# Designing a minibinder against an HPF/RaiA family protein

The target is an HPF/RaiA family ribosome-associated protein from a Deltaproteobacteria bacterium: MKMPLEISSRKVELSQEIRDLIQEKSEKLDHLYDDIVRCRVIIDMPHRSQRSGTFYEVRLDLTVPGGEVIVRQEPGEDLYVAIFNSFEVAQRRLKDYAGKRRGEVKLHTEKPIAQVAKIFHDEGYGFLVTPDGREIYFHENALLNGKFKDLEMGRAVQFVEREGDEGPQASSITLL

The starting binder has 63 residues: GPDETPEEEYERDDWRAWREFMRTMREAREEAGGDEYDEEVRDRAFRKFMRTLREARAEYEAQ

This is the structural model for those sequences.
Amino acid sequence: MKMPLEISSRKVELSQEIRDLIQEKSEKLDHLYDDIVRCRVIIDMPHRSQRSGTFYEVRLDLTVPGGEVIVRQEPGEDLYVAIFNSFEVAQRRLKDYAGKRRGEVKLHTEKPIAQVAKIFHDEGYGFLVTPDGREIYFHENALLNGKFKDLEMGRAVQFVEREGDEGPQASSITLL
Amino acid sequence: GPDETPEEEYERDDWRAWREFMRTMREAREEAGGDEYDEEVRDRAFRKFMRTLREARAEYEAQ
Repeated sequence: MKMPLEISSRKVELSQEIRDLIQEKSEKLDHLYDDIVRCRVIIDMPHRSQRSGTFYEVRLDLTVPGGEVIVRQEPGEDLYVAIFNSFEVAQRRLKDYAGKRRGEVKLHTEKPIAQVAKIFHDEGYGFLVTPDGREIYFHENALLNGKFKDLEMGRAVQFVEREGDEGPQASSITLL
Repeated sequence: GPDETPEEEYERDDWRAWREFMRTMREAREEAGGDEYDEEVRDRAFRKFMRTLREARAEYEAQ
């Protein structure tokens, strides 16, 4: 059964393209998880820098049996990226919720999400790919949980980006 | 991979399509001198991305 979707915005007009993306990502969640009661997407532009452009906040409120799954991303300059990231986090949390049948997940600011794009198991390093398409080097010692030997391509992670000797690299990685 | 569940494949398909969309947009911005890009290029790239997402959903529904 199709879940109700509510889209609201504050201080920003949403293009049809943005609405279409939200609709398609919401439909995906509804296909993967039968028992979502309601999905609310709240988009805000609370403050606009006159010198550096705009920052968007995206919040997802997913009502499920026994509670809510709430996702809030760090403010970002690209609304498409912010929406894509928010739904990827929500999908991961719904997967965890389905396994535990727990209630509410507390609202908190999320670190950026990437996927493992390449793994060199014998050499002890790999690369992440971000939603904006950048590949970011990581060493196995950057993992905060789990084991590098068990890591697979496509695994979703949160990470901290640092400038390294040979360009950007991930210095802290949390397997999701 | 070959041991992937239909759900895992569906989850992964979005990322592949997304990377292509973002790469196209990055290339378009570079061709425009790093400032703004042609909205028609973005619209075409986004329609392709959305078509890919809809095709992935249809494939999942067929399983």

## The site

The binder's first helix runs past target Lys28, His31 and Leu32, across a nonpolar patch formed by Tyr80, Val81 and Phe84, to the loop holding Pro131. Its second helix follows target Leu21 and the acidic Glu17, Asp20, Glu24 and Glu27.

All structures and binding outcomes here are computed, not measured. Each round is compared with the parent sequence, the best design so far.

## Around target Lys28 and His31

Round 1 puts valine in place of Tyr10 and asparagine in place of Leu53. The predicted binding call is a large loss. Binder Tyr10 rests against target Lys28, His31 and Leu32, and binder Leu53 against target Glu24. The variant has no reliable pose, perhaps because both replacements offer less nonpolar surface.

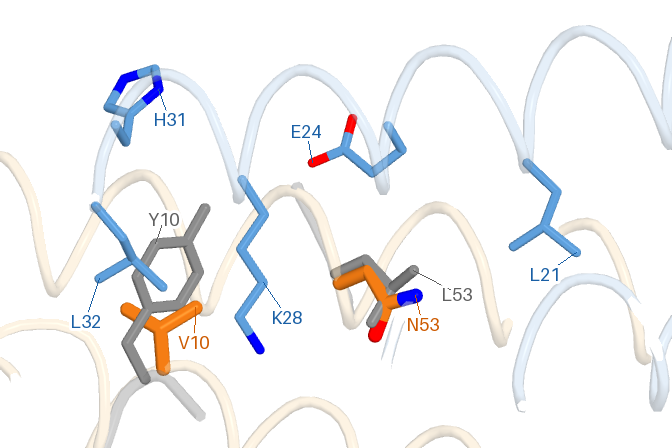
Valine at 10 and asparagine at 53, overlaid on the parent's pose near target Glu24, Lys28 and His31, with old side chains gray, new ones orange and target residues blue. The close-ups each come from a single predicted structure, whose polar contacts are dashed; the discussion ignores those that don't recur across predictions.

Round 2 puts leucine in place of Glu11 and histidine in place of Tyr60. In silico, this looks like a severe downgrade. Binder Leu11 trades target Leu32 for Lys28 while keeping Gln91, and binder His60 still touches target His31. Leucine may suit these polar neighbors poorly, but the modest contact changes do not explain so large a drop.

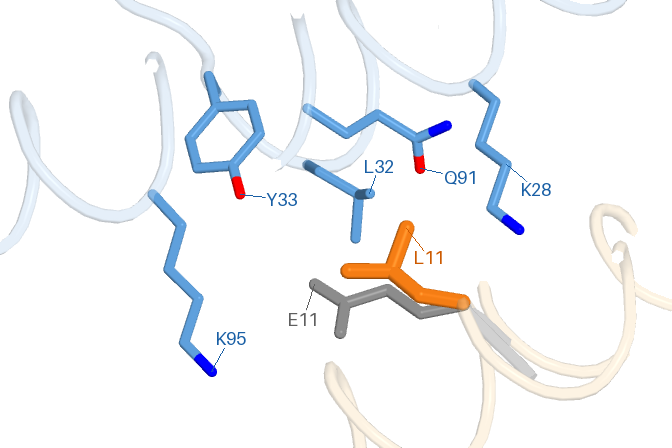
Leucine at 11 near target Lys28, Leu32 and Gln91.

In round 3, with asparagine in place of Tyr10 and glutamate in place of Asp14, the predicted verdict is heavy impairment. Binder Asp14 forms salt bridges with target Lys25 and Lys28. Glutamate keeps the charge but reaches further, while asparagine gives up the ring at 10. Either could explain why no dependable pose emerges.

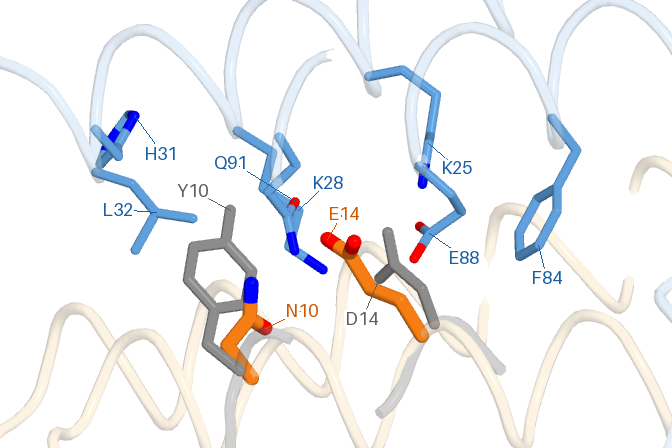
Asparagine at 10 and glutamate at 14, overlaid on the parent's pose near target Lys25, Lys28 and His31.

## The Tyr80 patch and neighboring contacts

Round 4 puts valine in place of Trp18 and leucine in place of Arg54. The computed call is a large loss, with the binder's placement uncertain. Binder Trp18 covers target Tyr80, Val81, Phe84 and Pro131, whereas binder Arg54 only grazes the target. Valine may be too short for this patch, though its effect is not isolated.

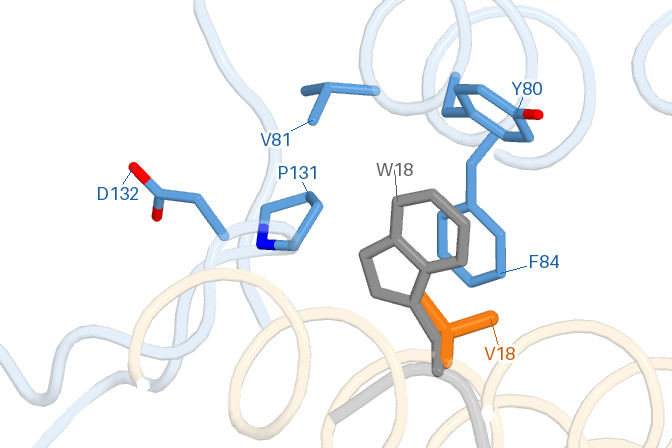
Valine at 18, overlaid on the parent's pose near target Tyr80, Val81 and Phe84.

Round 5 tries tryptophan in place of Phe21. Checked in silico, it looks like a downgrade. Binder Phe21 has no stable target contact, and the larger ring reaches target Tyr80. However, binder Asp14 loses target Phe84, and binder Phe46 loses target Leu21. The added bulk may disturb neighboring packing.

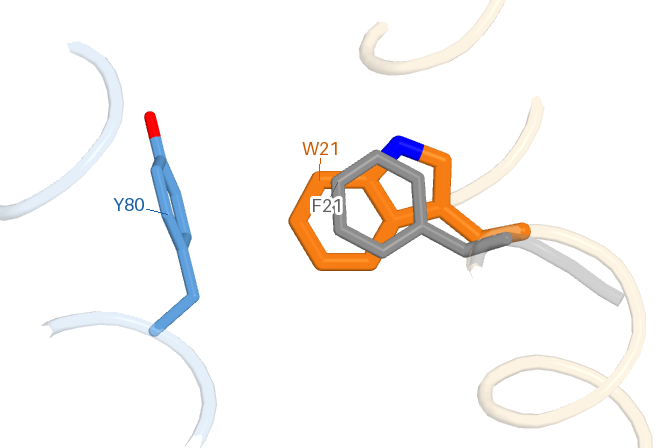
Tryptophan at 21 beside target Tyr80.

If round 6 introduces valine in place of Phe46 and tryptophan in place of Glu61, binding is expected to suffer badly. Binder Phe46 lies against target Glu17, Leu21 and Tyr80, and binder Glu61 hydrogen-bonds to target His31. One side chain shrinks and the other becomes bulky, but without a trustworthy pose the cause stays open.

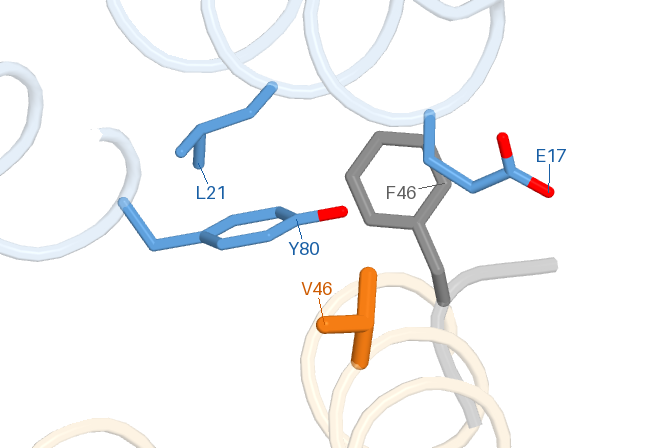
Valine at 46 near target Glu17, Leu21 and Tyr80.

For round 7, tryptophan in place of Tyr10, the predicted call is a gain. The new ring keeps target Lys28, His31 and Leu32, though the hydrogen bond to the Lys28 backbone goes. Binder Glu11 gains a salt bridge with target Lys28, while binder Asp14 loses its bridge to target Lys25. A broader ring may cover this surface a little better. Trp10 enters the parent sequence.

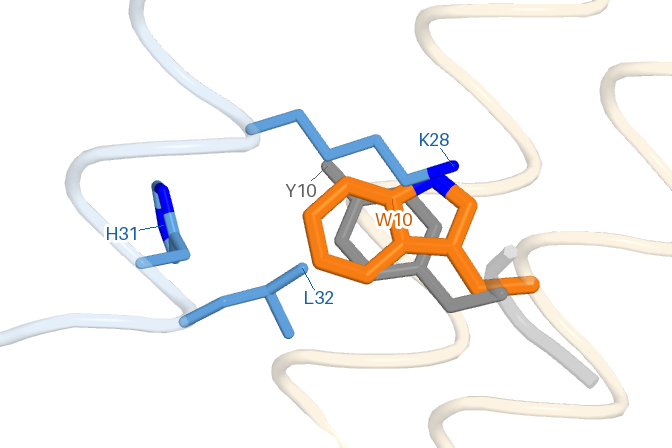
Tryptophan at 10 against target Lys28, His31 and Leu32.

Round 8 tests valine in place of Phe46 alone. In silico it looks like a wash, so the parent keeps phenylalanine. Binder Val46 retains target Glu17 and Tyr80 and loses Leu21. This suggests that round 6 suffered from binder Trp61 or the combination, although the parent sequence has since changed.

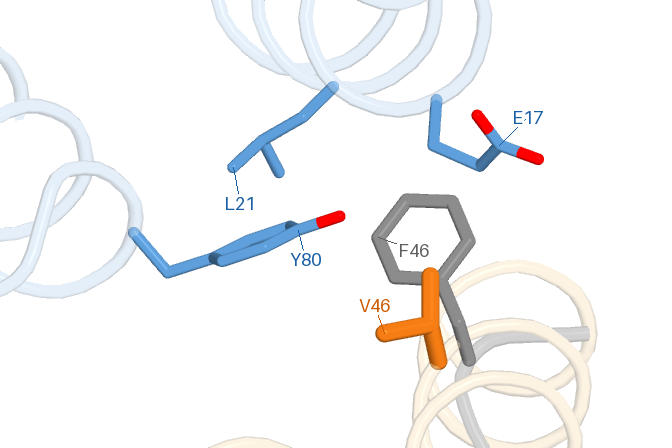
Valine at 46 with target Glu17, Leu21 and Tyr80.

With tyrosine in place of both Trp10 and Trp18 in round 9, the predicted verdict is severe impairment. Binder Tyr10 touches only target Lys28. Binder Tyr18 keeps target Phe84 but loses Tyr80, Val81 and Pro131, including a hydrogen bond to the Pro131 backbone. Uncovering the nonpolar patch is a plausible cause, though both positions change together.

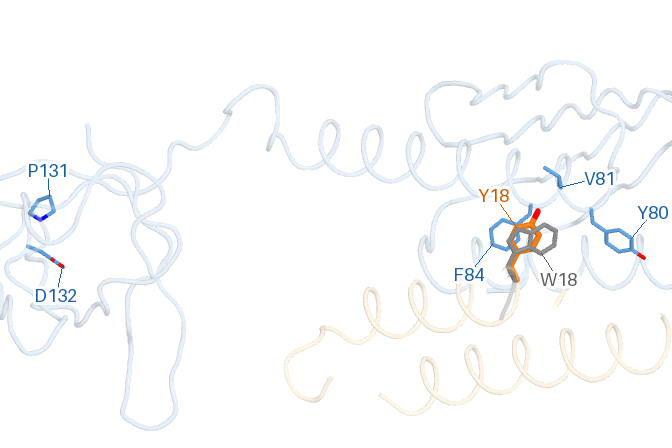
Tyrosine at 18 near target Val81, Phe84 and Pro131.

## The first helix and the flanking charges

Round 10 puts aspartate in place of Trp10 and isoleucine in place of Trp15. The computed call is a large loss, and no convincing pose forms. Binder Trp15 spans target Phe84, Ile113, Gln115 and Pro131 and hydrogen-bonds to Glu88. Isoleucine can match neither its breadth nor that bond, and aspartate removes the other ring as well.

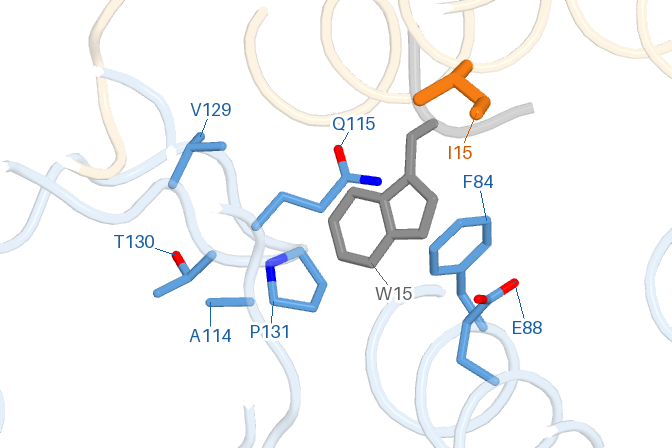
Isoleucine at 15, overlaid on the parent's pose near target Phe84, Glu88 and Pro131.

Round 11 tries proline in place of Asp14. The modelled result looks like a major downgrade, with no settled pose. Proline cannot keep the salt bridge to target Lys28, and it lacks the backbone NH that a helix uses for hydrogen bonding. Both charge and helix shape probably suffer.

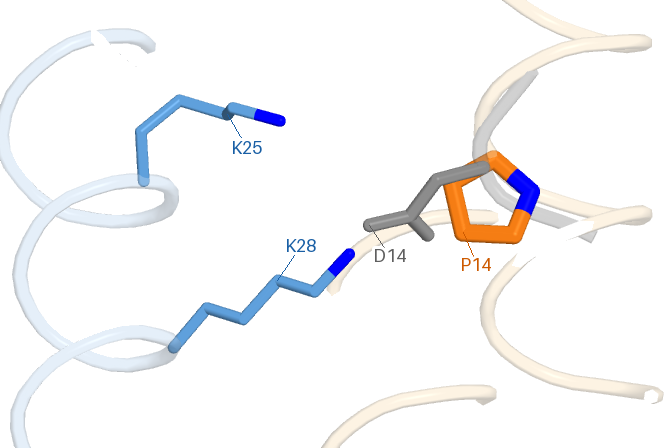
Proline at 14, overlaid on the parent's pose near target Lys25 and Lys28.

If round 12 brings lysine in place of Arg26 and tyrosine in place of Arg54, the expected verdict is strong impairment. Binder Arg26 only brushes target Gly133, but binder Arg54 forms a salt bridge with target Glu24 in this parent. Losing that positive charge may matter, although the variant gives no reliable pose to inspect.

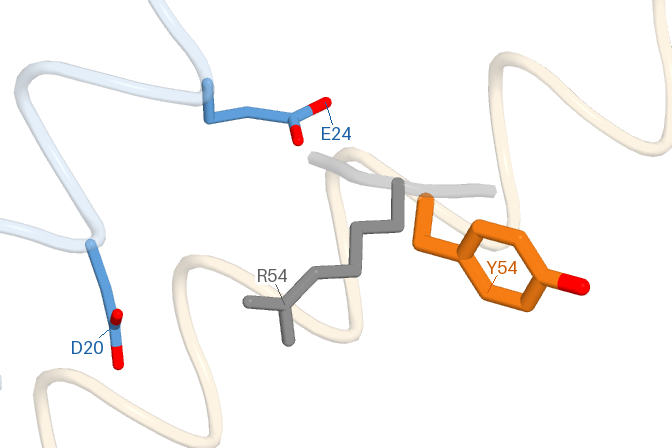
Tyrosine at 54, overlaid on the parent's pose near target Asp20 and Glu24.

Round 13 puts leucine in place of Glu7 and phenylalanine in place of Arg42. The predicted call is a large loss, with placement unresolved. Binder Glu7 touches target Leu32, and binder Arg42 hardly reaches target Tyr80. Both replacements turn charged side chains oily, but such sparse contacts do not explain the result.

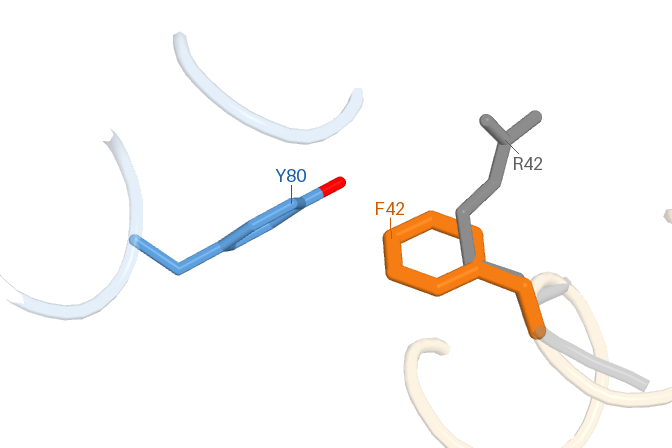
Phenylalanine at 42, overlaid on the parent's pose near target Tyr80.

Round 14 puts aspartate in place of Glu11 and methionine in place of Trp18. Checked in silico, the pair looks like an upgrade. Binder Asp11 keeps the salt bridge to target Lys28 and adds a hydrogen bond to Gln91. Binder Met18 loses the backbone hydrogen bond yet still covers target Tyr80, Val81, Phe84 and Pro131. Its long, flexible chain may fit where valine and tyrosine seem not to.

Elsewhere, binder Asp14 regains its bridge to target Lys25, and binder Arg26 hydrogen-bonds to the backbone of target Asp132. Neither replacement can be credited alone, and both enter the parent sequence.

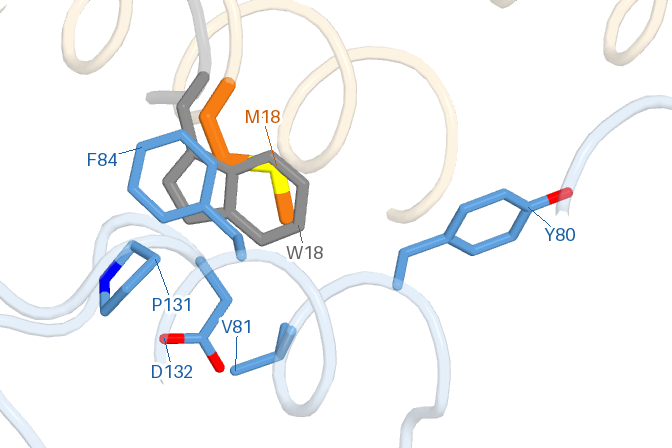
Methionine at 18 against target Tyr80, Val81, Phe84 and Pro131.

## Packing along both helices

With leucine in place of Phe21 and isoleucine in place of Arg54 in round 15, the predicted verdict is heavy impairment. In this parent, binder Phe21 rests on target Tyr80 and binder Arg54 pairs with target Glu24. Removing the ring, the charge or both could account for the lack of a credible pose.

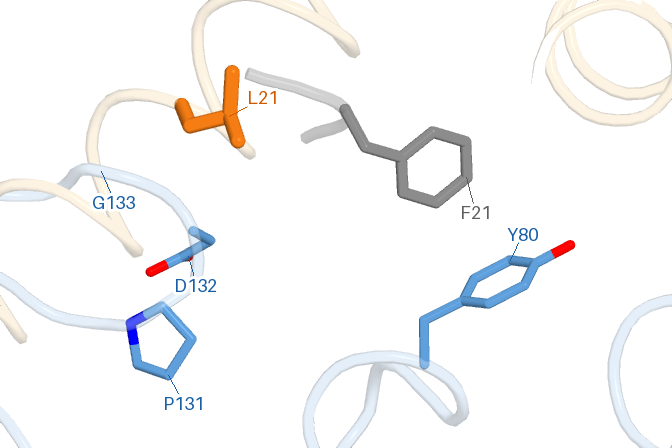
Leucine at 21, overlaid on the parent's pose near target Tyr80 and Pro131.

For round 16, threonine in place of Tyr60, the computed call is a large loss, with no dependable pose. Binder Tyr60 leans on target Leu32. Threonine is shorter and less at home in a helix, so reach or helix stability may be the problem.

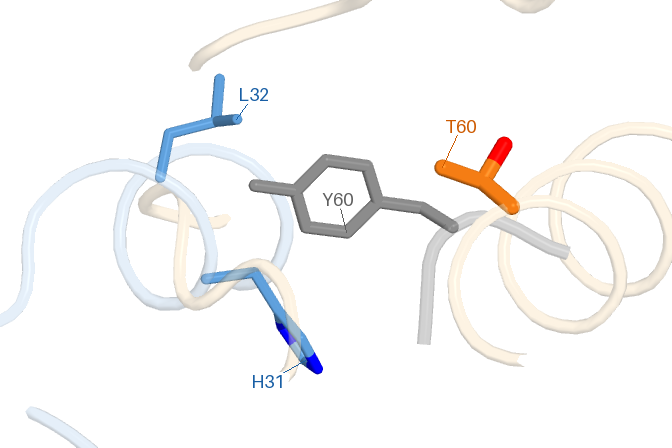
Threonine at 60, overlaid on the parent's pose near target His31 and Leu32.

Round 17 puts glycine in place of Phe46 and asparagine in place of Glu61. In silico, this looks like a steep downgrade. Binder Gly46 scarcely meets target Tyr80, binder Asn61 loses the hydrogen bond to target His31, and binder Trp15 loses target Ala114, Thr130 and Pro131. Unlike valine, glycine offers no side chain for packing and may loosen the helix, though asparagine could contribute too.

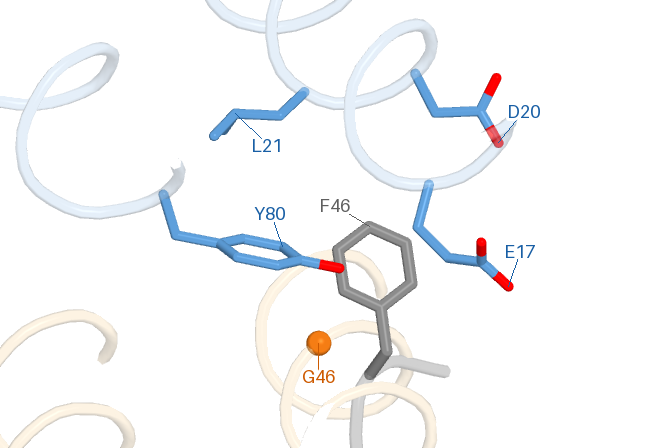
Glycine at 46 near target Glu17, Leu21 and Tyr80.

If round 18 introduces tyrosine in place of Trp10 alone, the predicted verdict is essentially no change, and Trp10 stays. Binder Tyr10 touches only target Lys28, but binder Tyr60 picks up target His31 and binder Arg57 picks up target Glu27, perhaps compensating. Tryptophan's advantage thus seems to depend on context, and position 18 becomes the likelier cause in round 9.

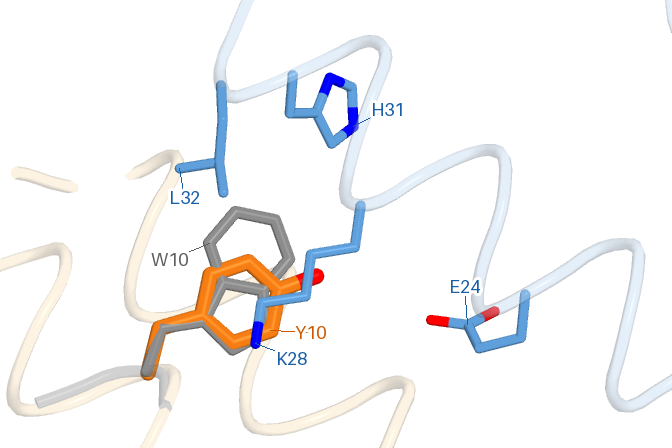
Tyrosine at 10 near target Lys28, His31 and Leu32.

Round 19 puts histidine in place of Glu7 and threonine in place of Trp15. The predicted call is a loss. Binder His7 keeps target Leu32 but drops a hydrogen bond to Gln91. Binder Thr15 only skims target Phe84 and Glu88, giving up tryptophan's reach from Ile113 to Pro131. That lost coverage is the likelier cause, but it is not isolated.

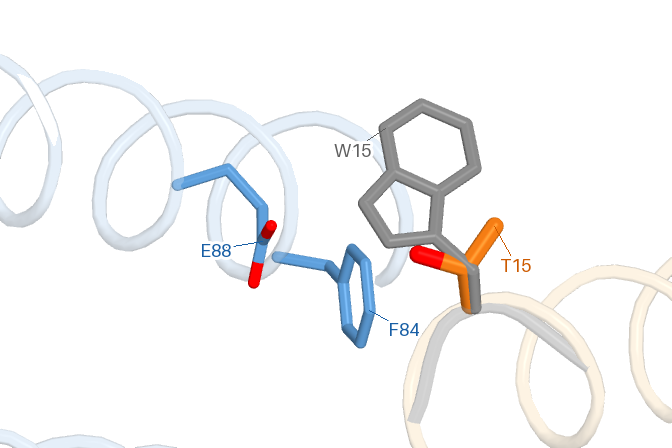
Threonine at 15 near target Phe84 and Glu88, with the parent overlaid on the new pose.

## The whole interface

The best design comes from round 14 and carries Trp10, Asp11 and Met18. It is predicted to bind far better than the start, with a confidently modelled interface: GPDETPEEEWDRDDWRAMREFMRTMREAREEAGGDEYDEEVRDRAFRKFMRTLREARAEYEAQ

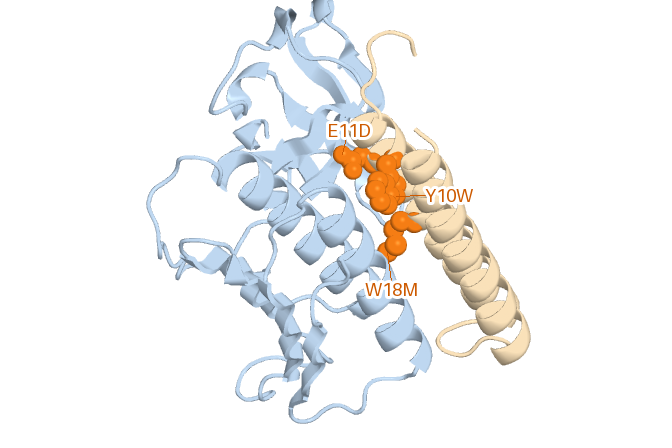
The whole complex, with the target pale blue, the binder pale orange and side chains that differ from the start as orange spheres.

The predictions favor broad nonpolar coverage from the first helix: an aromatic ring at binder position 10 beside target Lys28, tryptophan at 15 between target Phe84 and Pro131, and methionine or tryptophan at 18 over the Tyr80 patch. They favor aspartates at binder 11 and 14, facing the target's lysines.

On the second helix, they favor arginine at 54 near target Glu24, tyrosine at 60 by target Leu32, and glutamate at 61 by target His31. Binder position 46 accepts phenylalanine or valine.

Single replacements argue against proline at 14, tryptophan at 21 and threonine at 60. Paired replacements argue less firmly against small side chains at 10, 15 and 18, glycine at 46, and loss of the positive charge at 54.